# Nanobody substitutions against the cysteine protease Prp

The target is the ribosomal processing cysteine protease Prp from Eubacteriales, possibly one domain of it: MTQITELYRDNELIGFRVGGHANYSIPGRDIVCAAISALTINTINSIGELSDAEMEIQEGLNGNIQYCVVSKPDIITHTLLKAALIGYKNIAEQYPENVSIVERR

The starting binder is a nanobody, numbered sequentially along its chain: QVQLQESGGGLVQAGGSLRLSCAVSGIKLSYLILYWYRQAPGKQRELVAIINQSDEIEYADSAKGRFTISRDNTKNTVYLQMDNLKPEDTAVYYCNARILIQEYWGQGTQVTVSS

Predicted structure:
Amino acid sequence: MTQITELYRDNELIGFRVGGHANYSIPGRDIVCAAISALTINTINSIGELSDAEMEIQEGLNGNIQYCVVSKPDIITHTLLKAALIGYKNIAEQYPENVSIVERR
Amino acid sequence: QVQLQESGGGLVQAGGSLRLSCAVSGIKLSYLILYWYRQAPGKQRELVAIINQSDEIEYADSAKGRFTISRDNTKNTVYLQMDNLKPEDTAVYYCNARILIQEYWGQGTQVTVSS
Repeated sequence: MTQITELYRDNELIGFRVGGHANYSIPGRDIVCAAISALTINTINSIGELSDAEMEIQEGLNGNIQYCVVSKPDIITHTLLKAALIGYKNIAEQYPENVSIVERR
Repeated sequence: QVQLQESGGGLVQAGGSLRLSCAVSGIKLSYLILYWYRQAPGKQRELVAIINQSDEIEYADSAKGRFTISRDNTKNTVYLQMDNLKPEDTAVYYCNARILIQEYWGQGTQVTVSS
């Protein structure tokens, strides 16, 4: 099960944590993991190319990744993060056994 | 488009040193986990070194104490410093970069160590 956690600073969405499983199966080779990875990579690249935002990216074992805007968000960054959230929610709705979304403060 | 281009290979005598470079374009180096691999003739490709987005580093046993991976995010370039080279280090060296399931390979650079 892939868990997508919304990350907030001062009640503003600043990023996501993508990952979370504790079984012997290795994620990342199925269609759901591919969709989440493509959306995540596109969001990171889009923020980098279309804004001056500074990002912190951390990738752990088993393909877990966290990405956050560490500079002050602007309208471009906010819009791209909200677009990513829409995409994550759509994937989770289609594959509820594979993906869940958790809000975090 | 993301591209990886290795350079710095060549012919060197045993005990010598080389520094390999891998220039990355089309994506910020700071987003990537960076790998060096090598493949000797007739052998399988093997991992040499890893540096992740947080500059955490791992080496294969064959590289420990002799090789150093590093990166310069301002030049968008990852390096492999190879010291005390041995004939068994002769191989094509490949730069590899990964973020999640997205993976990119360089074309490789030849390192030949003569005795």

The structures and effects described here are computed, not measured: they are likely, but nobody has verified them.

## Leucine in place of Ile99, leucine in place of Gln102

Does putting leucine in place of both Ile99 and Gln102, in CDR3, strengthen the binding of the nanobody to the target?

Yes, binding is predicted to strengthen, and both substitutions carry forward into the working design. The model gives no reliable placement for the starting binder, so the old contacts are unknown. In the new design, Leu99 rests against the target's Ile41 and Ile44, and Leu102 also meets Ile41. Greasy side chains plausibly suit this greasy patch, but the pair cannot be separated.

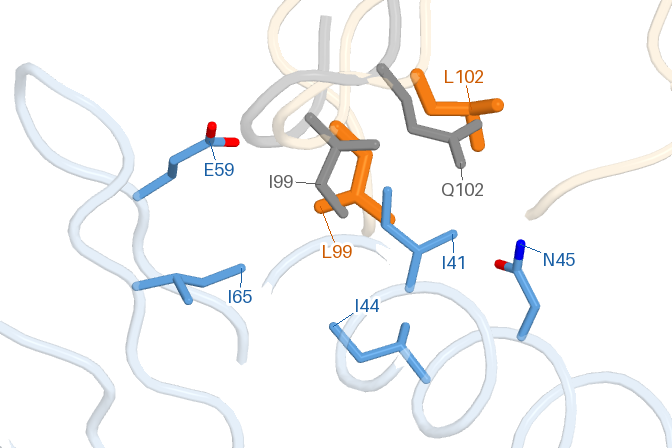
Leucine in place of Ile99 and Gln102, near the target's Ile41 and Ile44, with the old side chains gray, the new ones orange and the target's residues blue. Throughout, dashed lines are the polar contacts of just the one model drawn; only those that persist from model to model count as bonds in the text.

## Leucine in place of Ile33

The design with leucine in place of Ile33, in CDR1, and the working design bind the target about equally. True or false?

False; the variant is predicted to bind worse, so Ile33 stays. In the working design Ile33 lies against the target's Glu59. With leucine, the model no longer settles on a dependable placement. The two side chains are equally greasy and similar in size, so the difference may lie in their shape, with the branch sitting closer to the backbone in isoleucine.

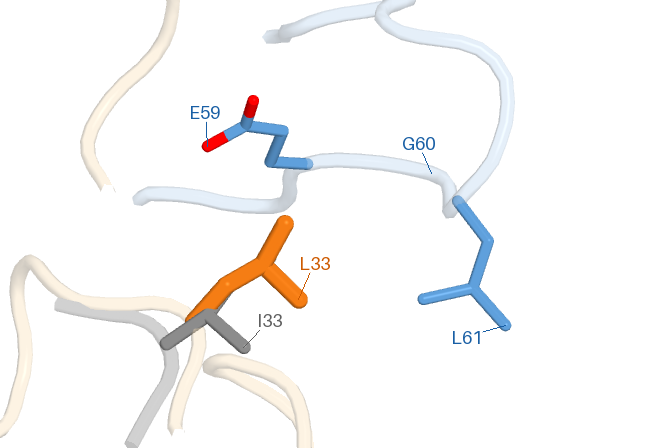
Leucine in place of Ile33, near the target's Glu59.

## Glutamine in place of Tyr31

How does the design with glutamine in place of Tyr31, in CDR1, bind the target compared with the working design?

It is expected to bind more weakly, and Tyr31 is kept. The tyrosine ring sits among the target's Ile44, Gly48, Met55 and Ile57. Glutamine leaves the model without a trustworthy placement. A likely reason is that this mostly apolar pocket favors a broad aromatic ring over a polar, flexible chain.

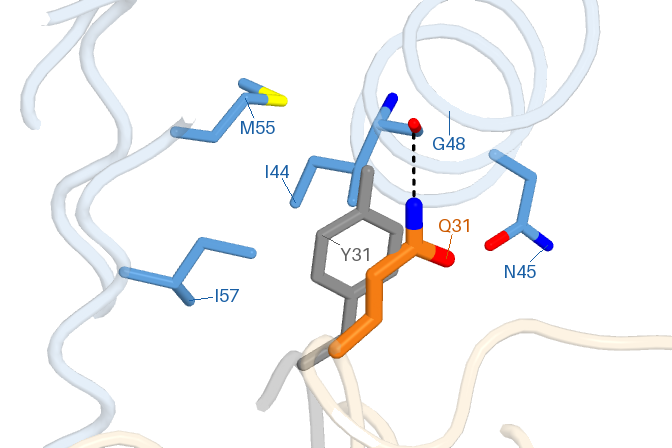
Glutamine in place of Tyr31, near the target's Ile44, Gly48, Met55 and Ile57.

## Arginine in place of Ile101, glutamine in place of Leu102

Does the design with arginine in place of Ile101 and glutamine in place of Leu102 still hold onto the target as well as before?

Yes, and better, by prediction; both substitutions join the working design, which returns position 102 to its starting residue. The contacts do not explain the gain. Ile101 lay against the target's Ser37, whereas Arg101 only grazes Cys33 and Ser37. Gln102 keeps the contact with Ile41 that Leu102 had, and the binder's neighboring Leu100 loses its contact with Ser37.

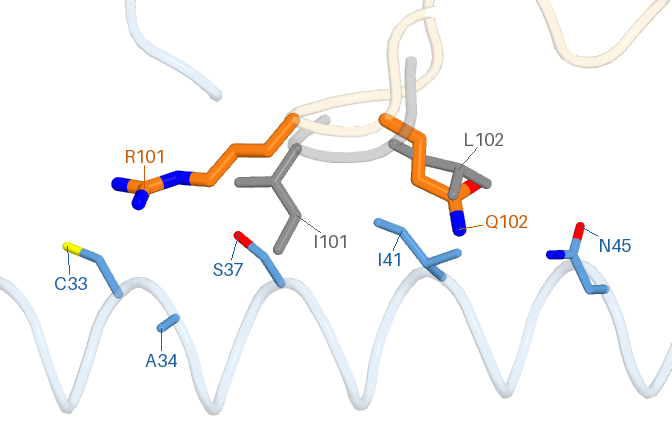
Arginine in place of Ile101 and glutamine in place of Leu102, near the target's Cys33, Ser37 and Ile41.

## Aspartate in place of Tyr31, phenylalanine in place of Gln102

What is the net effect on binding when the working design takes aspartate in place of Tyr31 and phenylalanine in place of Gln102?

A large net loss, according to the model, so neither is kept. Tyr31 had filled the pocket of Ile44, Gly48 and Ile57 on the target, and Gln102 had rested against Ile41; neither contact can be relied on afterwards. A negative charge probably sits badly among apolar residues, though the share owed to Phe102 is unknown.

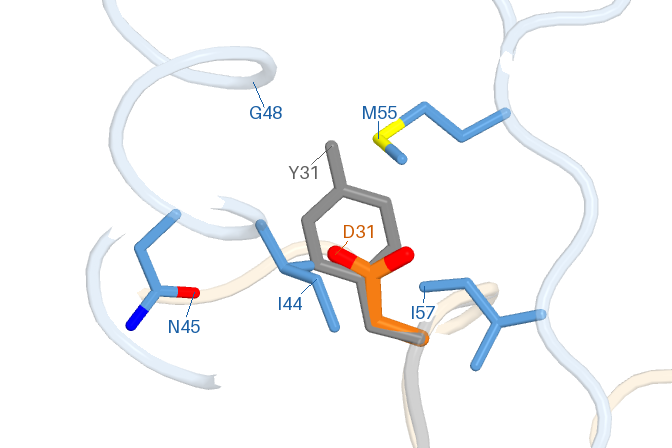
Aspartate in place of Tyr31, laid onto the earlier design's pose, near the target's Ile44, Gly48 and Ile57.

## Valine in place of Ile33, leucine in place of Gln53

How do valine in place of Ile33 and leucine in place of Gln53, in CDR2, alter the way the binder recognises the target?

Recognition is predicted to become far worse, and both original residues remain. Ile33 touched the target's Glu59, while Gln53 lay against Ile57 and Glu59 and hydrogen-bonded to Glu59. The variant has no dependable placement. Leucine's side chain cannot form a hydrogen bond, which may account for part of the loss; the shorter valine may add to it.

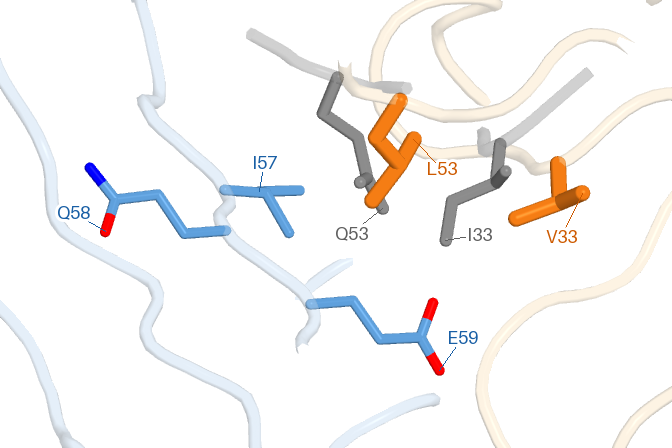
Valine in place of Ile33 and leucine in place of Gln53, near the target's Ile57 and Glu59.

## Serine in place of Tyr31, isoleucine in place of Gln102

Does serine in place of Tyr31, together with isoleucine in place of Gln102, strengthen the binding of the nanobody to the target?

No, binding is expected to get much weaker, and the working design is unchanged. The ring of Tyr31 against the target's Ile44, Gly48 and Ile57, and Gln102 against Ile41, both give way to an unsettled pose. Serine is probably too small and polar to fill the space of the ring, but the two effects are not separated.

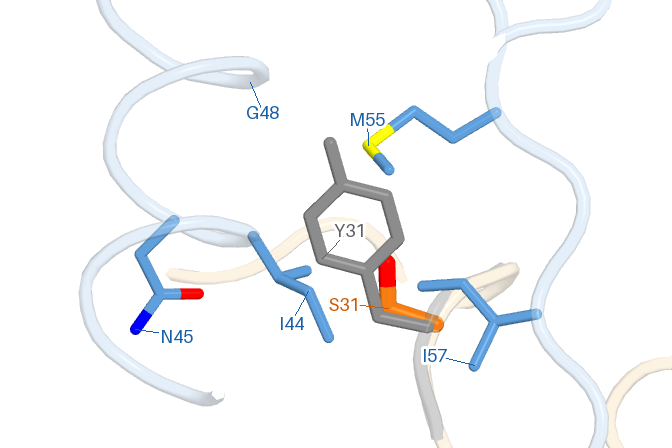
Serine in place of Tyr31, laid onto the earlier design's pose, near the target's Ile44, Gly48 and Ile57.

## Asparagine in place of Leu100, lysine in place of Arg101

The design with asparagine in place of Leu100 and lysine in place of Arg101 binds the target about as well as the working design. True or false?

False; it is predicted to bind far worse, and neither substitution is kept. Leu100 reaches the target's Thr40, Ile41, Glu59, Gly63 and Ile65, and its backbone hydrogen-bonds to Glu59. Arg101 only brushes Cys33 and Ser37. Lysine preserves the positive charge, so the polar asparagine in a largely greasy site is the likelier culprit, though this pair cannot prove it.

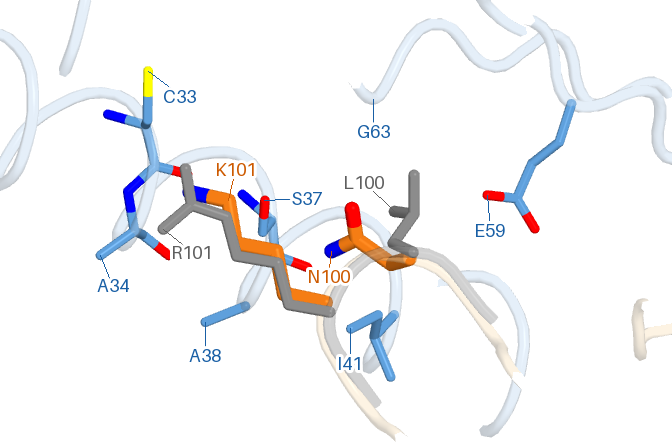
Asparagine in place of Leu100 and lysine in place of Arg101, laid onto the earlier design's pose, near the target's Ser37, Ile41, Glu59 and Gly63.

## Tyrosine in place of Leu32

How does the design with tyrosine in place of Leu32, in CDR1, bind the target compared with the working design?

Much more tightly, the model predicts, and Tyr32 joins the working design. Leu32 made no steady contact with the target, whereas Tyr32 hydrogen-bonds to Asn45. As this is the only substitution, the gain belongs to it, and the new polar contact, which a leucine side chain cannot make, is the probable reason.

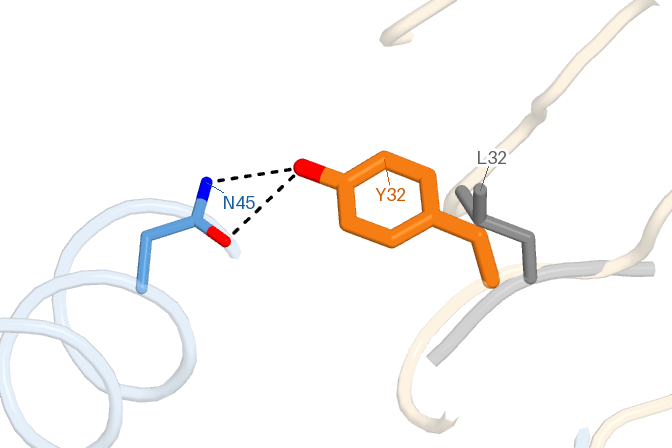
Tyrosine in place of Leu32, near the target's Asn45.

## Glutamine in place of Leu99

Does the design with glutamine in place of Leu99 still hold onto the target as well as before?

No, it is predicted to hold on less well, and Leu99 stays. Leu99 lies against the target's Ile41 and Ile44. Gln99 keeps Ile44 and gains a hydrogen bond to Asn45, but loses Ile41. The new bond apparently does not repay the lost greasy contact.

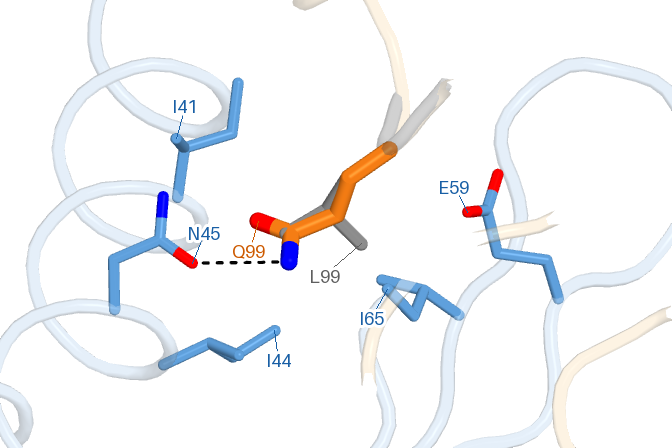
Glutamine in place of Leu99, near the target's Ile41, Ile44 and Asn45.

## Glycine in place of Tyr31, glycine in place of Arg101

What is the net effect on binding when the working design takes glycine in place of both Tyr31 and Arg101?

A large net loss is predicted, so both side chains are retained. Tyr31 sits among Ile44, Gly48, Met55 and Ile57 of the target and hydrogen-bonds to the backbone of Ala53; Arg101 grazes Cys33, Ser37 and Ile41. Glycine has no side chain to replace either, and the pose is lost. The emptied aromatic pocket probably matters more, given how slight the arginine's contacts were.

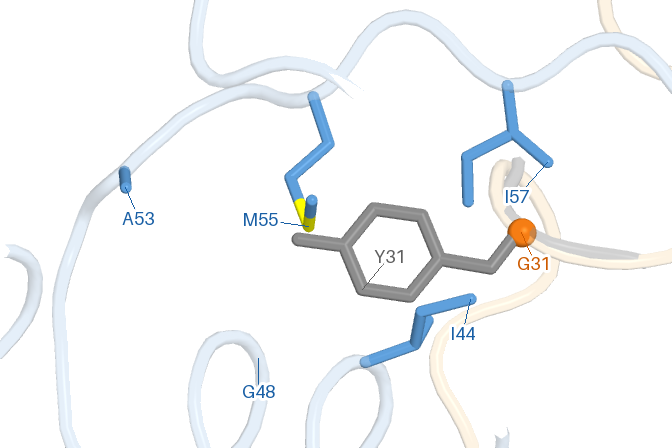
Glycine in place of Tyr31, laid onto the earlier design's pose, near the target's Ile44, Gly48, Ala53, Met55 and Ile57.

## Threonine in place of Ser54, isoleucine in place of Arg101

How do threonine in place of Ser54, in CDR2, and isoleucine in place of Arg101 alter the way the binder recognises the target?

Recognition is predicted to be about unchanged, and the working design stays as it is. Ser54 only skims the target's Ile57 and Gln58, while Thr54 sits more firmly against Gln58. Ile101 gives up the arginine's light contacts with Cys33 and Ile41 but rests against Ser37, as the binder's Leu100 now does too. These small exchanges may simply balance.

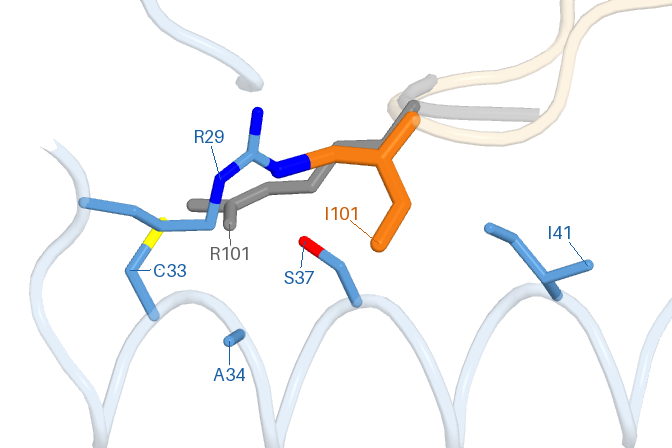
Isoleucine in place of Arg101, near the target's Cys33, Ser37 and Ile41.

## Isoleucine in place of Arg101, alanine in place of Gln102

Does isoleucine in place of Arg101, with alanine in place of Gln102, strengthen the binding of the nanobody to the target?

No, binding is predicted to get weaker, and neither is adopted. Ile101 again rests against the target's Ser37. Ala102 still meets Ile41 but loses the hydrogen bond Gln102 made to Asn45, which alanine's side chain cannot form. That loss is a plausible cause, since Ile101 also appeared in the previous, roughly neutral pair, but no design tests Ala102 alone.

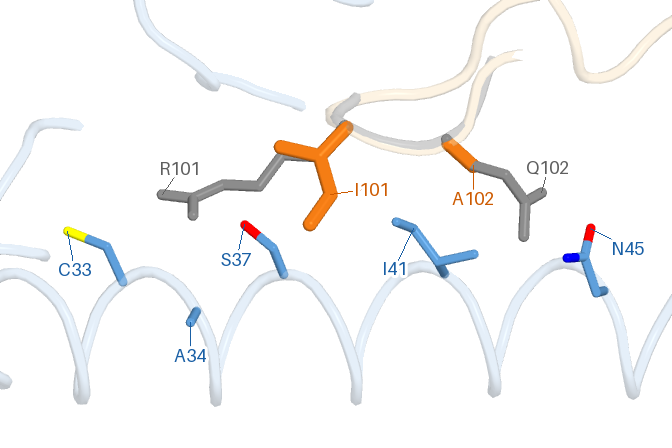
Isoleucine in place of Arg101 and alanine in place of Gln102, near the target's Ser37, Ile41 and Asn45.

## Tryptophan in place of Gln53

The design with tryptophan in place of Gln53 and the working design bind the target about equally. True or false?

False; the variant is predicted to bind far worse, and Gln53 remains. Gln53 lies against the target's Ile57 and hydrogen-bonds to Glu59. With tryptophan, no trustworthy pose emerges. Tryptophan is much bulkier and lacks glutamine's amide group, so it may neither fit nor replace the bond.

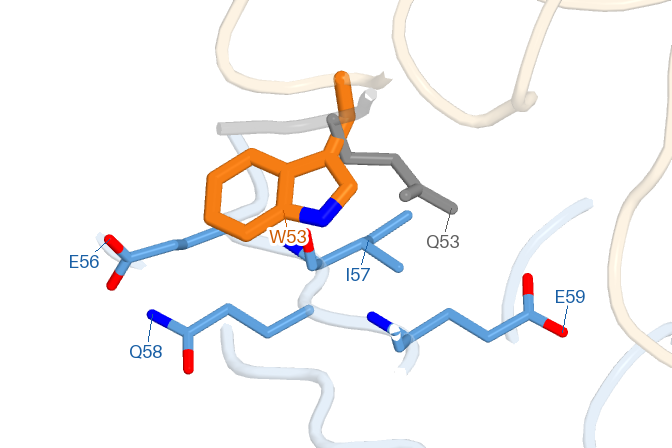
Tryptophan in place of Gln53, near the target's Ile57 and Glu59.

## Alanine in place of Leu29, phenylalanine in place of Tyr31

How does the design with alanine in place of Leu29 and phenylalanine in place of Tyr31, both in CDR1, bind the target compared with the working design?

More tightly, by prediction, and both substitutions carry forward. Phe31 keeps the ring among the target's Ile44, Gly48, Met55 and Ile57 but gives up the hydrogen bond to the backbone of Ala53. Neither Leu29 nor Ala29 touches the target steadily. The contacts therefore do not explain the gain, nor say which substitution brings it.

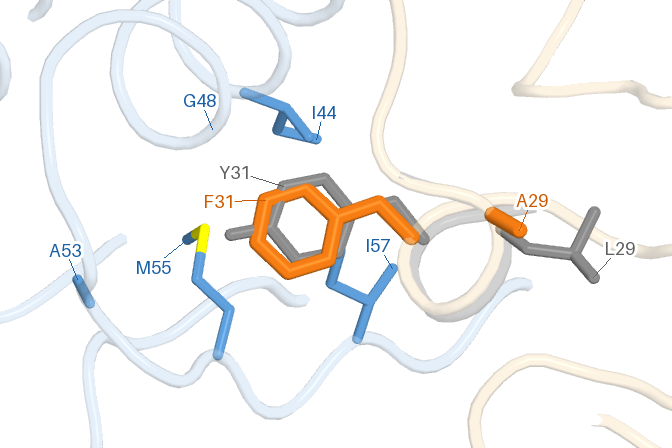
Alanine in place of Leu29 and phenylalanine in place of Tyr31, near the target's Ile44, Gly48, Ala53, Met55 and Ile57.

## Aspartate in place of Tyr32, glycine in place of Ser54

Does the design with aspartate in place of Tyr32 and glycine in place of Ser54 still hold onto the target as well as before?

No, it is predicted to hold on far less well, and both residues are kept. Tyr32 hydrogen-bonds to the target's Asn45, while Ser54 has only faint contact with Ile57 and Gln58. Neither survives in a reliable pose. The smaller, charged aspartate is probably a poor stand-in for tyrosine, though Gly54 may contribute.

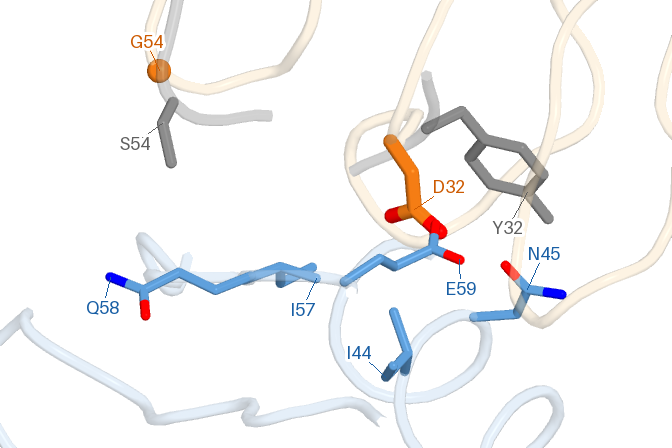
Aspartate in place of Tyr32 and glycine in place of Ser54, laid onto the earlier design's pose, near the target's Asn45, Ile57 and Gln58.

## Tyrosine in place of Phe31, glutamine in place of Leu99

What is the net effect on binding when the working design takes tyrosine in place of Phe31 and glutamine in place of Leu99?

A large net loss, the model predicts, so Phe31 and Leu99 stay. Tyr31 keeps all of the ring's contacts with the target's Ile44, Gly48, Met55 and Ile57. Gln99 keeps Ile44 and gains a hydrogen bond to Asn45, but again loses Ile41; the binder's Leu100 adds contact with Glu59. Losing greasy contact at 99 probably contributes, as it was also unfavorable alone, but the size of the drop is not explained.

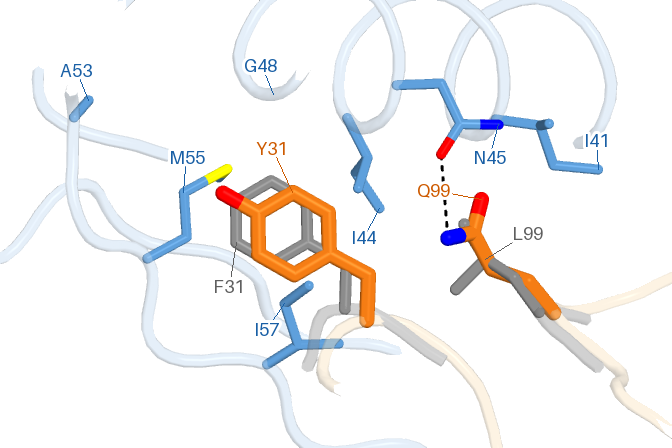
Tyrosine in place of Phe31 and glutamine in place of Leu99, near the target's Ile41, Ile44, Asn45, Gly48, Met55 and Ile57.

## Glutamate in place of Phe31, serine in place of Leu99

How do glutamate in place of Phe31 and serine in place of Leu99 alter the way the binder recognises the target?

Recognition is predicted to worsen greatly, and neither is kept. Phe31 filled the pocket of Ile44, Gly48, Met55 and Ile57 on the target, and Leu99 covered Ile41 and Ile44. With a charge at one position and a small polar group at the other, the pose falls apart, probably because both greasy contacts suffer. Their shares are unknown.

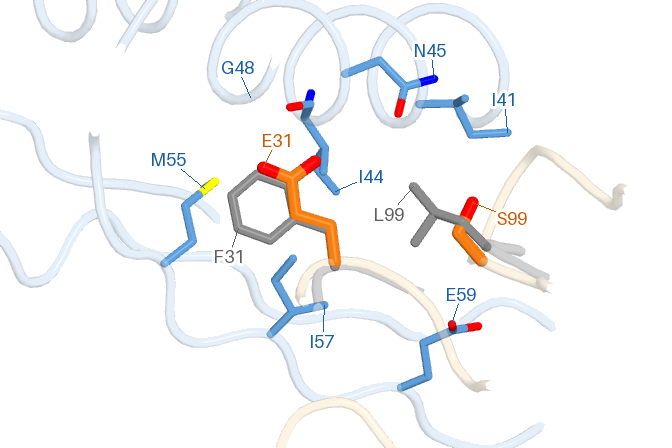
Glutamate in place of Phe31 and serine in place of Leu99, laid onto the earlier design's pose, near the target's Ile41, Ile44, Gly48, Met55 and Ile57.

## Glycine in place of Tyr32

Does glycine in place of Tyr32 strengthen the binding of the nanobody to the target?

No, binding is predicted to get far weaker, and Tyr32 stays. Its hydrogen bond to the target's Asn45 goes, and so does any dependable placement. Glycine offers no side chain to make that bond and may also loosen the loop.

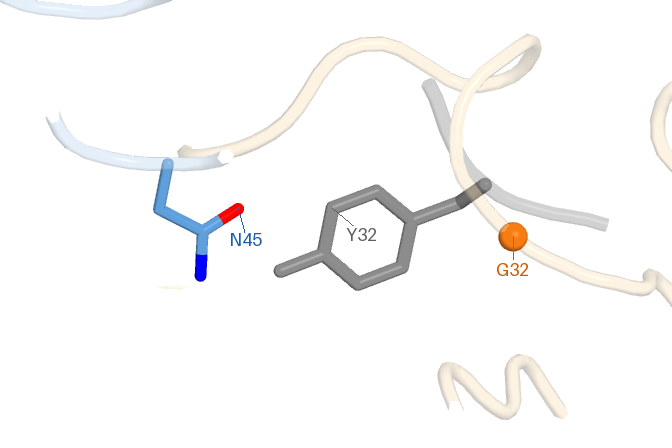
Glycine in place of Tyr32, near the target's Asn45.

## The resulting design

The best design overall is the working design that gained Ala29 and Phe31. It also carries Tyr32, Leu99 and Arg101, and is predicted to bind far better than the starting binder: QVQLQESGGGLVQAGGSLRLSCAVSGIKASFYILYWYRQAPGKQRELVAIINQSDEIEYADSAKGRFTISRDNTKNTVYLQMDNLKPEDTAVYYCNARLLRQEYWGQGTQVTVSS

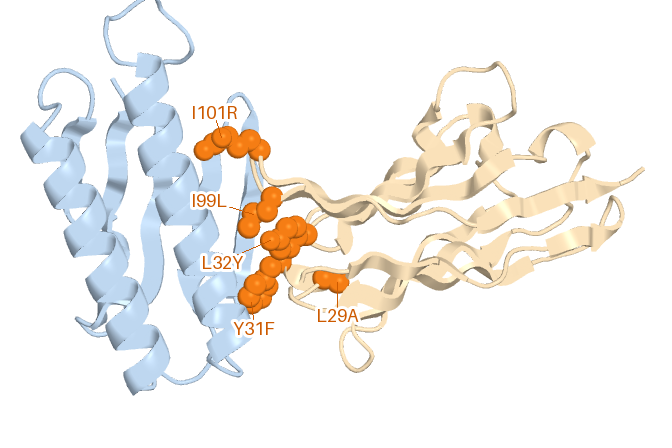
The whole final complex, with the target pale blue, the binder pale orange, and the side chains that differ from the start shown as orange spheres.

## What this target wants from a binder

The predictions favor an aromatic ring at binder position 31, set among the target's Ile44, Gly48, Met55 and Ile57. Glutamine alone does worse there, and aspartate, serine, glycine and glutamate all appear in failing pairs. Phenylalanine arrived with a gain, but its edge over tyrosine is never isolated.

They also favor greasy side chains in CDR3: leucine at 99, against Ile41 and Ile44, and probably at 100, where asparagine was tried only alongside another change. A new hydrogen bond did not rescue glutamine at 99.

Around this greasy core, particular polar contacts seem to count. Tyrosine at 32 bonds to the target's Asn45 and has the clearest support, gaining when introduced and losing when removed. Glutamine at 53 bonds to Glu59, and neither leucine nor tryptophan replaces it. Glutamine at 102 reaches both Ile41 and Asn45, though its value is tested only in pairs. Isoleucine at 33, beside Glu59, looks hard to replace even with close relatives.

Position 101 seems more forgiving. Arginine bonds to the backbone of the target's Ala34 in the final design, yet isoleucine was tolerated in one pair. Lys28, which bonds to the backbone of Ser51, was never varied, so its importance remains open.

The predictions advise against charge or small polar groups in the aromatic pocket, against trading greasy contact for polarity at 99, and against losing the side chain at 32.